Scientist: The surface this nanobody covers is mostly helical, with an adjoining loop and the tail of the chain. It belongs to a CHAP domain-containing protein from Lacihabitans soyangensis.

Here is the target: MLSDSRVAVIEVAKKDVGLIEGKSNTGFTQKYAQRWNEAHPKGKLALNSAYCGLAVWYWYRGAGLDPNISFSPRALNWKTNCVKPVSFFGLTIKDIEGIPMASAVVYKNSWGNHVGLFEKAIMADIYTYEGNTSSARSVTKYPSRKEGVFYLKTSVNNKDLKPIYYCDCIKQSKAI

And the starting binder: EVQLVESGGGLVQAGGSLRLSCVASGITIENDILAWYRQPPGNERDWVATIIDSSTYYADSVKGRFTVSRDNAKNTLYLQMNSLEPEDTATYYCWDFNQFIWGQGTLVTVSS

Predicted complex (target, then binder):
């Protein structure tokens, strides 16, 4: 279950890479809030809601897993509802390279928090699938800046979008 | 109307085999992410297997014994279950993630 589940979550996320937002988080990226609302009928979100946490939840659902991030898909909840969150502070390169595939990575920037789905690390660079972000960090280069769902490379020392916690959500997940 | 209908469940002795089918109607499943789940009597639902394109993924408890497959021409998802054990007794459900729909389930009972 653990290794197959991890690969399955990543493969679901891969199918969404390259989805481009319409204006104000519209277009195909509205599916994340839409599917959340179907699963949580008493706490419906606007379809144009910020969706970085909803995307990670959606990718888990596609692998058949409920990551147990209750009540709200906000980015910070991927840390606060994590059974065993791990701070990036003080991690060595070997620690970072050892982060389990499909962990949620919570970031901090000047406006608040963001979250992505961890695939791997190479030295101090983490590689993630993320929604509700720009193509600026994308491994695949785009002719102009886009907003949407991408496969991204981020330095753990990035001052503008700093990884602060990860959660191995596979270990707290249940079947849907 | 969109629906998934499972069939092929029944009573089988330990060590036996069954093949479950899940026929989709009102949608085409070719590009969808599909899965099998099972719910043992009185217990929570467990994930069994998932198929994404041509790749397959299995719960540890069934790996090596169960095989998930898809026949796009028949619009059908299959679960081949071999070397069945009493612990495999459950209602088996198919799930289409892209459509967010479940089948009604088919009961498998494995006797000693």
């Amino acid at each position: 279950m653990l290794s197959d589940s991890r690969v399955a979550v990543i493969e679901v996320a891969k199918k969404d890479v390259g989805l481009i937002e319409g204006k104000s988080n519209t277009g195909f990226t509205q599916k994340y809030a839409q599917r959340w609302n179907e699963a949580h009928p008493k706490g419906k979100l606007a379809l144009n809601s910020a969706y970085c946490g909803l995307a990670v939840w959606y990718w888990y659902r596609g692998a058949g897993l409920d990551p147990n991030i209750s009540f709200s898909p906000r980015a910070l909840n991927w840390k606060t509802n994590c059974v065993k969150p791990v701070s990036f502070f003080g991690l060595t390169i070997k620690d970072i390279e050892g982060i389990p595939m499909a962990s949620a990575v919570v970031y901090k920037n000047s406006w608040g928090n963001h979250v992505g789905l961890f695939e791997k690390a190479i030295m101090a660079d983490i590689y993630t699938y993320e929604g509700n972000t720009s193509s600026a960090r994308s491994v695949t280069k785009y002719p102009s800046r886009k907003e949407g769902v991408f496969y991204l490379k981020t330095s753990v020392n990035n001052k503008d979008l700093k990884p602060i916690y990860y959660c191995d959500c596979i270990k707290q997940s249940k079947a849907i | 109307e969109v629906q998934l209908v499972e069939s092929g469940g029944g009573l089988v002795q330990a060590g036996g085999s069954l093949r479950l089918s899940c026929v989709a109607s009102g949608i085409t499943i070719e590009n969808d992410i599909l899965a099998w789940y099972r719910q043992p009597p009185g217990n929570e639902r467990d994930w069994v297997a998932t198929i994404i394109d041509s790749s397959t993924y299995y719960a540890d408890s069934v790996k090596g014994r169960f095989t998930v497959s898809r026949d796009n021409a028949k619009n059908t998802l299959y679960l081949q279950m071999n070397s069945l054990e009493p612990e495999d007794t459950a209602t088996y459900y198919c799930w289409d993630f892209n459509q967010f729909i479940w089948g009604q389930g088919t009961l498998v009972t494995v006797s000693s």

Numbering is sequential along each chain, with no antibody scheme. How do the two meet?

Colleague: Every structure and outcome here is predicted, and none is measured. The binder's CDR1 and CDR2 lie along the target's first helix, from Asp4 to Lys15. CDR3 reaches target Arg35 and the patch around Tyr58, Arg61 and Gly62, while framework residues cover target Gly64, Ala175 and Ile176. Each variant is compared with the parent, the best design so far.

Scientist: What happens with F97W and N98S together, in CDR3?

Colleague: That variant is a far poorer predicted binder. In the parent, Phe97 rests against target Val12, Tyr58, Arg61 and Gly62, and the backbone of binder Asn98 hydrogen-bonds to target Arg35. The variant cannot be placed reliably, so there are no new contacts to compare, and neither edit can be singled out.

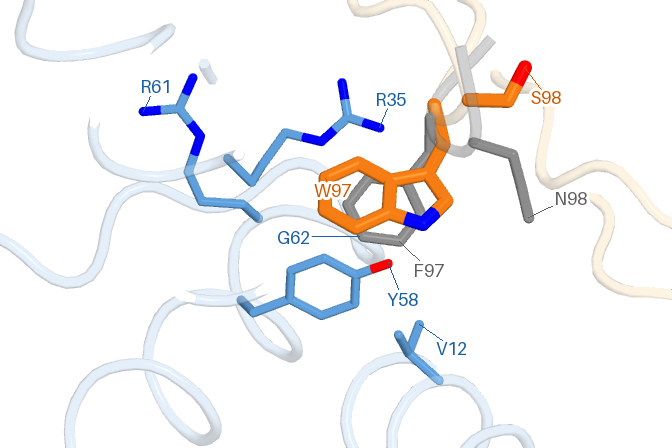
F97W and N98S beside target Val12, Arg35, Tyr58, Arg61 and Gly62, with old side chains gray, new ones orange and target residues blue. Each close-up shows one of several predicted models, with close polar atoms joined by dashes; some don't hold up in repeat predictions, and the text doesn't count them.

Scientist: How about T50V in CDR2 with F100Q in CDR3?

Colleague: The pair is predicted to boost binding greatly. Thr50 only grazes target Ala63, and Val50 brushes Ala8 and Gly62 as well, a nonpolar setting that may suit a methyl in place of a hydroxyl. Gln100 lies against target Arg35 as Phe100 does, but also hydrogen-bonds to target Arg61.

Elsewhere, binder Trp47 gains a hydrogen bond to the backbone of target Ala63 and contact with Gly64 and Leu65, while binder Tyr37 loses target Ile176. The credit can't be divided between the edits, and both go into the new parent.

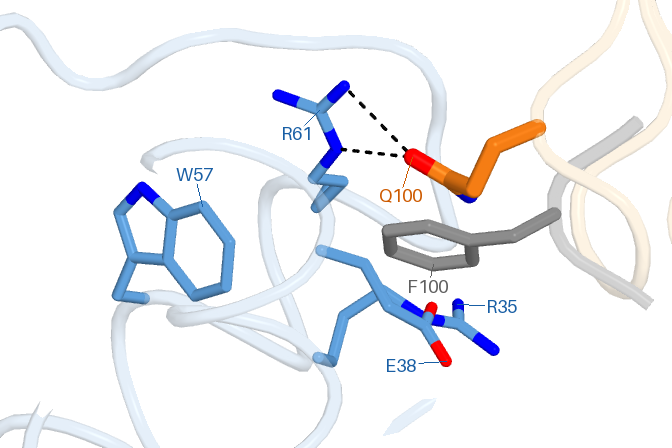
F100Q with target Arg35, Glu38, Trp57 and Arg61.

Scientist: On that parent, what does I52T do in CDR2?

Colleague: Its predicted effect is strongly negative. Ile52 sits against target Ala8, and with threonine no dependable binding arrangement emerges. Threonine is shorter and more polar, so it probably covers that alanine's methyl group less well. Ile52 stays.

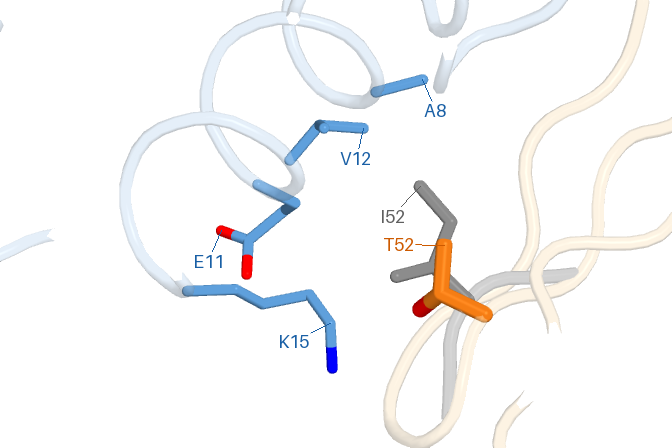
I52T laid onto the parent's pose, near target Ala8, Glu11, Val12 and Lys15.

Scientist: And Y57W, further along the same loop?

Colleague: It comes out far behind in the prediction. Binder Tyr57 lies across target Asp4, Val7, Ala8 and Glu11, whereas the tryptophan variant's placement is uncertain. I infer that aromatic character alone is insufficient, and that tyrosine's shape or hydroxyl suits this face of the helix.

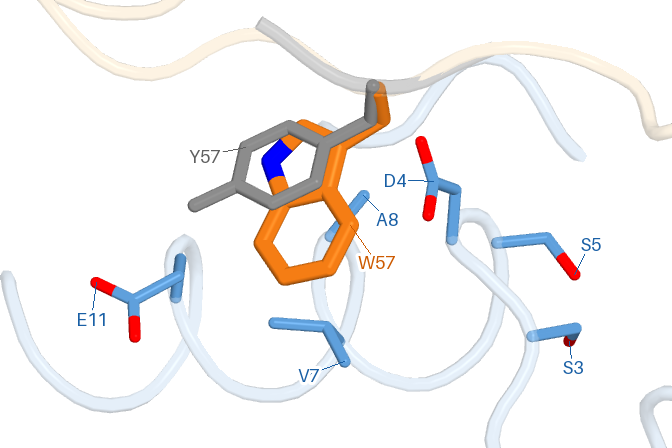
Y57W laid onto the parent's pose, along target Ser3, Asp4, Ser5, Val7, Ala8 and Glu11.

Scientist: What about its neighbour, with Y58K?

Colleague: That is a better predicted binder, and it becomes the parent. Binder residue 58 hydrogen-bonds to target Asp4 through its backbone both before and after, so the contacts don't explain the gain. A positive charge near that aspartate may help, although Lys58 shows no salt bridge.

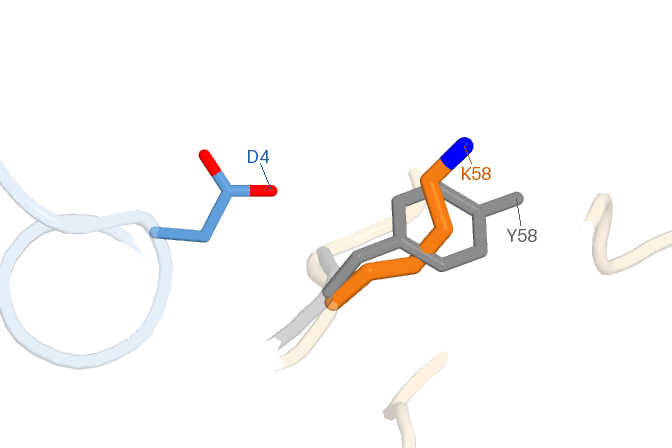
Y58K beside target Asp4.

Scientist: How does Y57Q combined with F97Y fare?

Colleague: It is predicted to diminish binding sharply. The parent's Tyr57 covers target Asp4, Val7 and Ala8. Its Phe97 nestles among target Arg35, Tyr58, Arg61 and Gly62, with a backbone hydrogen bond to Arg35. The variant has no trustworthy pose. Losing the ring at 57, adding a hydroxyl at 97, or both could be responsible, and neither edit is kept.

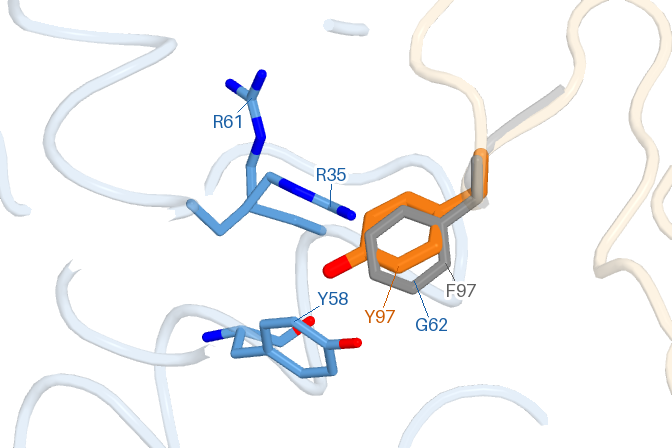
F97Y laid onto the parent's pose, among target Arg35, Tyr58, Arg61 and Gly62.

Scientist: Back at binder position 52, what does I52V give?

Colleague: The variant is predicted to bind much more weakly. Val52 touches target Glu11 instead of Ala8, while binder Val50 settles closer to target Ala63. Valine is still hydrophobic and only one carbon smaller. Taken with the threonine result, that suggests isoleucine's reach toward Ala8 matters, beyond simply being nonpolar.

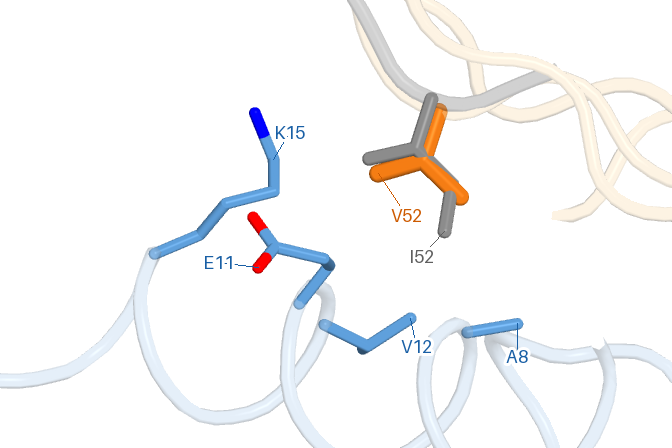
I52V with target Ala8, Glu11, Val12 and Lys15.

Scientist: And K58H together with F97Y?

Colleague: That pair falls far behind the parent in the prediction. The parent has backbone hydrogen bonds from Lys58 to target Asp4 and from Phe97 to target Arg35, but the variant's position is too uncertain to follow them. Both variants containing Tyr97 fare badly, so its hydroxyl may be unwelcome where the phenyl ring sits. Each carries another edit, though, which leaves that a suspicion.

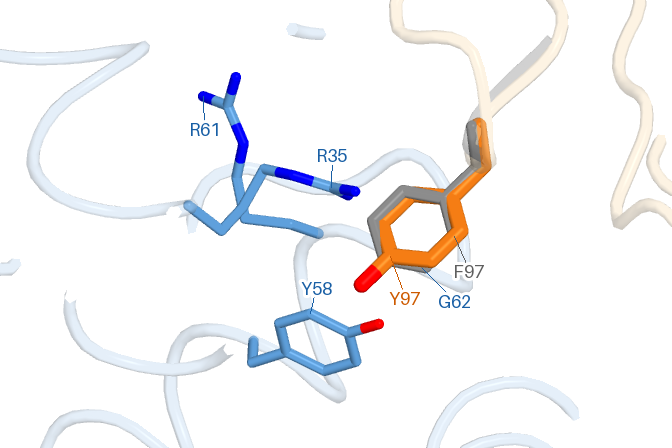
F97Y overlaid on the parent's pose, with target Arg35, Tyr58, Arg61 and Gly62.

Scientist: What is the effect of V50A?

Colleague: Predicted binding drops steeply. Val50 makes only glancing contact with target Ala8, Gly62 and Ala63, yet the alanine variant finds no reliable placement. Such light contact hardly explains so large a loss. Perhaps valine fills space or supports neighbouring binder side chains in a way that a lone methyl group cannot.

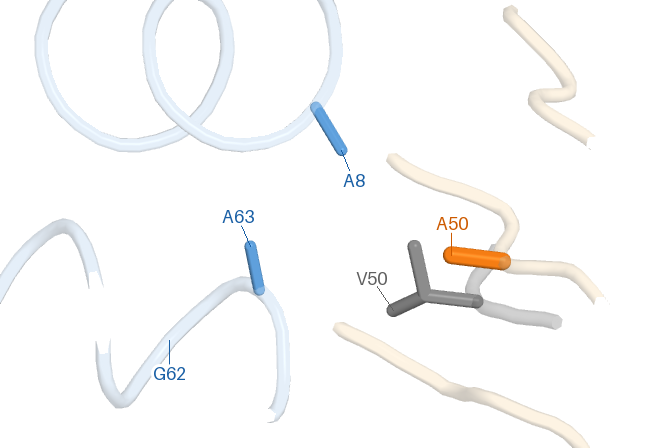
V50A near target Ala8, Gly62 and Ala63.

Scientist: What does F97W do by itself?

Colleague: This variant is predicted to bind more tightly, and it is the new parent. Trp97 keeps the backbone hydrogen bond to target Arg35 and the same neighbours, Arg35, Tyr58, Arg61 and Gly62. Its broader ring may cover them more fully, since arginine stacks well on aromatic faces and glycine allows a close approach.

The earlier variant with Trp97 also carries N98S and lacks T50V, Y58K and F100Q. Either difference could account for the contrast, so a losing pair doesn't rule out each of its edits.

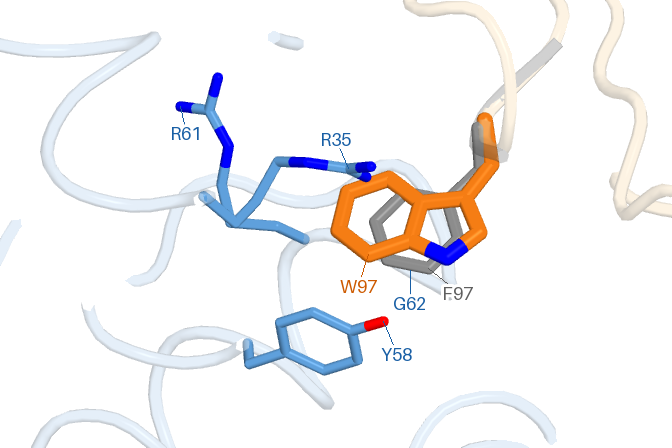
F97W among target Arg35, Tyr58, Arg61 and Gly62.

Scientist: With Trp97 in place, how does D53Y do in CDR2?

Colleague: The predicted effect is negative. Asp53 forms a salt bridge with target Lys15, whereas Tyr53 just leans against that lysine. Binder Tyr57 picks up contact with target Glu11, but the added packing apparently doesn't repay the lost charge pairing. The parent keeps Asp53.

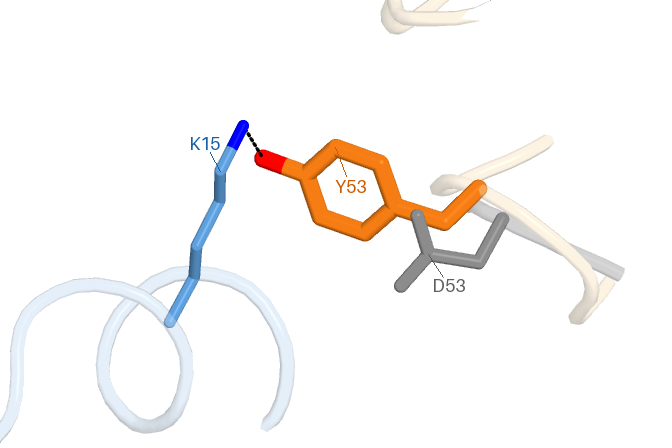
D53Y beside target Lys15.

Scientist: What about I52T on this parent?

Colleague: Again it makes a much poorer predicted binder. Ile52 still meets target Ala8 in the parent, and the threonine variant again cannot be positioned with confidence. The preference for isoleucine holds with Lys58 and Trp97 present.

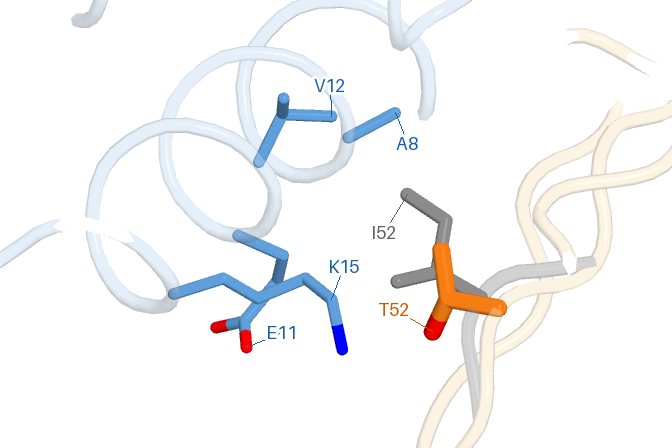
I52T overlaid on the parent's pose, with target Ala8, Glu11, Val12 and Lys15.

Scientist: And D53L with Y57N?

Colleague: Together they are predicted to diminish binding greatly. Leucine cannot make Asp53's salt bridge to target Lys15, and asparagine lacks the ring that Tyr57 spreads over target Asp4, Val7 and Ala8. Either loss could matter, but their shares are unknown, and there is no dependable complex to inspect.

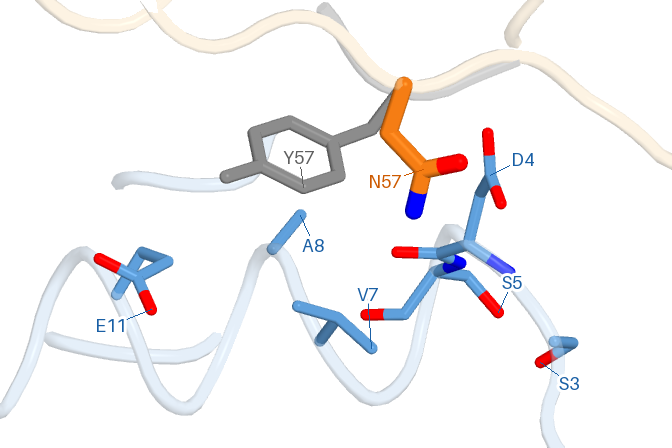
Y57N laid onto the parent's pose, along target Ser3, Asp4, Ser5, Val7, Ala8 and Glu11.

Scientist: Over in CDR1, what does I33A do?

Colleague: It leaves the design far behind in the prediction. In this parent Ile33 rests on target Gly62, which Ala33 scarcely reaches. Binder Tyr57 gains contact with target Glu11, without making up the difference. Because glycine has no side chain, the binder probably has to supply the bulk that closes this gap.

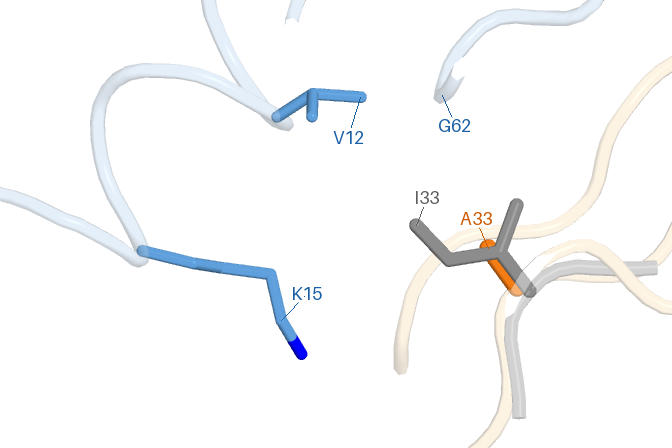
I33A near target Val12, Lys15 and Gly62.

Scientist: How about I33S with W97F?

Colleague: That variant is predicted to bind far more weakly, so the parent stands. Ser33 only skims target Lys15 and Gly62. Phe97 keeps target Tyr58, Arg61 and Gly62 but loses both the packing and the backbone hydrogen bond with Arg35.

Elsewhere, binder Trp95 loses target Gly64, while binder Ile52 gains target Val12 and binder Gln100 recovers a hydrogen bond to target Arg61 that this parent lacks. The single edits favor isoleucine over alanine at 33 and tryptophan over phenylalanine at 97, so shrinking each side chain plausibly contributes.

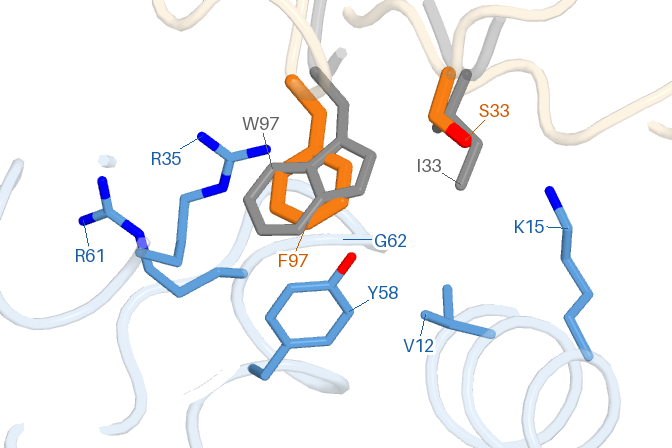
W97F and I33S with target Val12, Lys15, Arg35, Tyr58, Arg61 and Gly62.

Scientist: Which design is best overall, then?

Colleague: The one carrying T50V, Y58K, F97W and F100Q. It is a far better predicted binder than the starting design, and its interface is modelled with confidence.

Its sequence is: EVQLVESGGGLVQAGGSLRLSCVASGITIENDILAWYRQPPGNERDWVAVIIDSSTYKADSVKGRFTVSRDNAKNTLYLQMNSLEPEDTATYYCWDWNQQIWGQGTLVTVSS

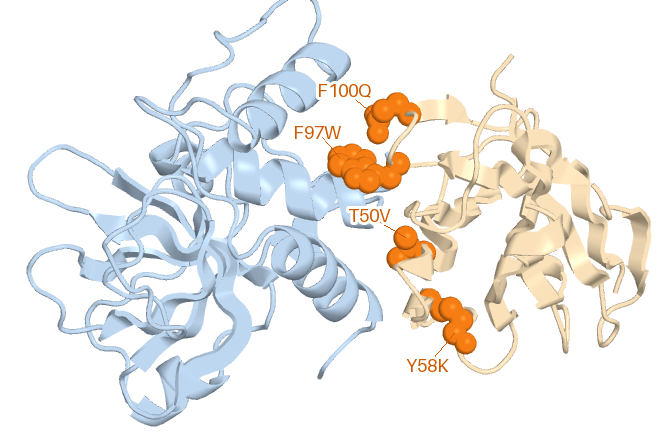
The whole final complex, with the target pale blue, the binder pale orange and the side chains that differ from the start as orange spheres.

Scientist: So what does this target want from a binder?

Colleague: Along the target's first helix, the predictions favor closely fitted packing flanked by complementary charges. Binder Ile52 and Tyr57 cover the area around target Ala8, binder Asp53 pairs with target Lys15, and binder Lys63 pairs with target Asp4. Lysine is also preferred to tyrosine at binder position 58 nearby.

Around target Gly62, they favor nonpolar bulk from the binder: isoleucine at 33, valine at 50 and tryptophan at 97, which also reaches target Arg35 and Arg61. Glutamine at 100 is supported only in combination with Val50. Binder Tyr37, Arg45, Trp47, Trp95 and Trp102 hold the target's loop and tail in the model, though no variant tests them.

The predictions argue against shrinking binder positions 33, 50 or 52, trading away the charge at 53, or replacing Tyr57 with tryptophan. Smaller polar residues at 57 and tyrosine at 97 also look unfavorable, with the caution that they appear only in paired edits.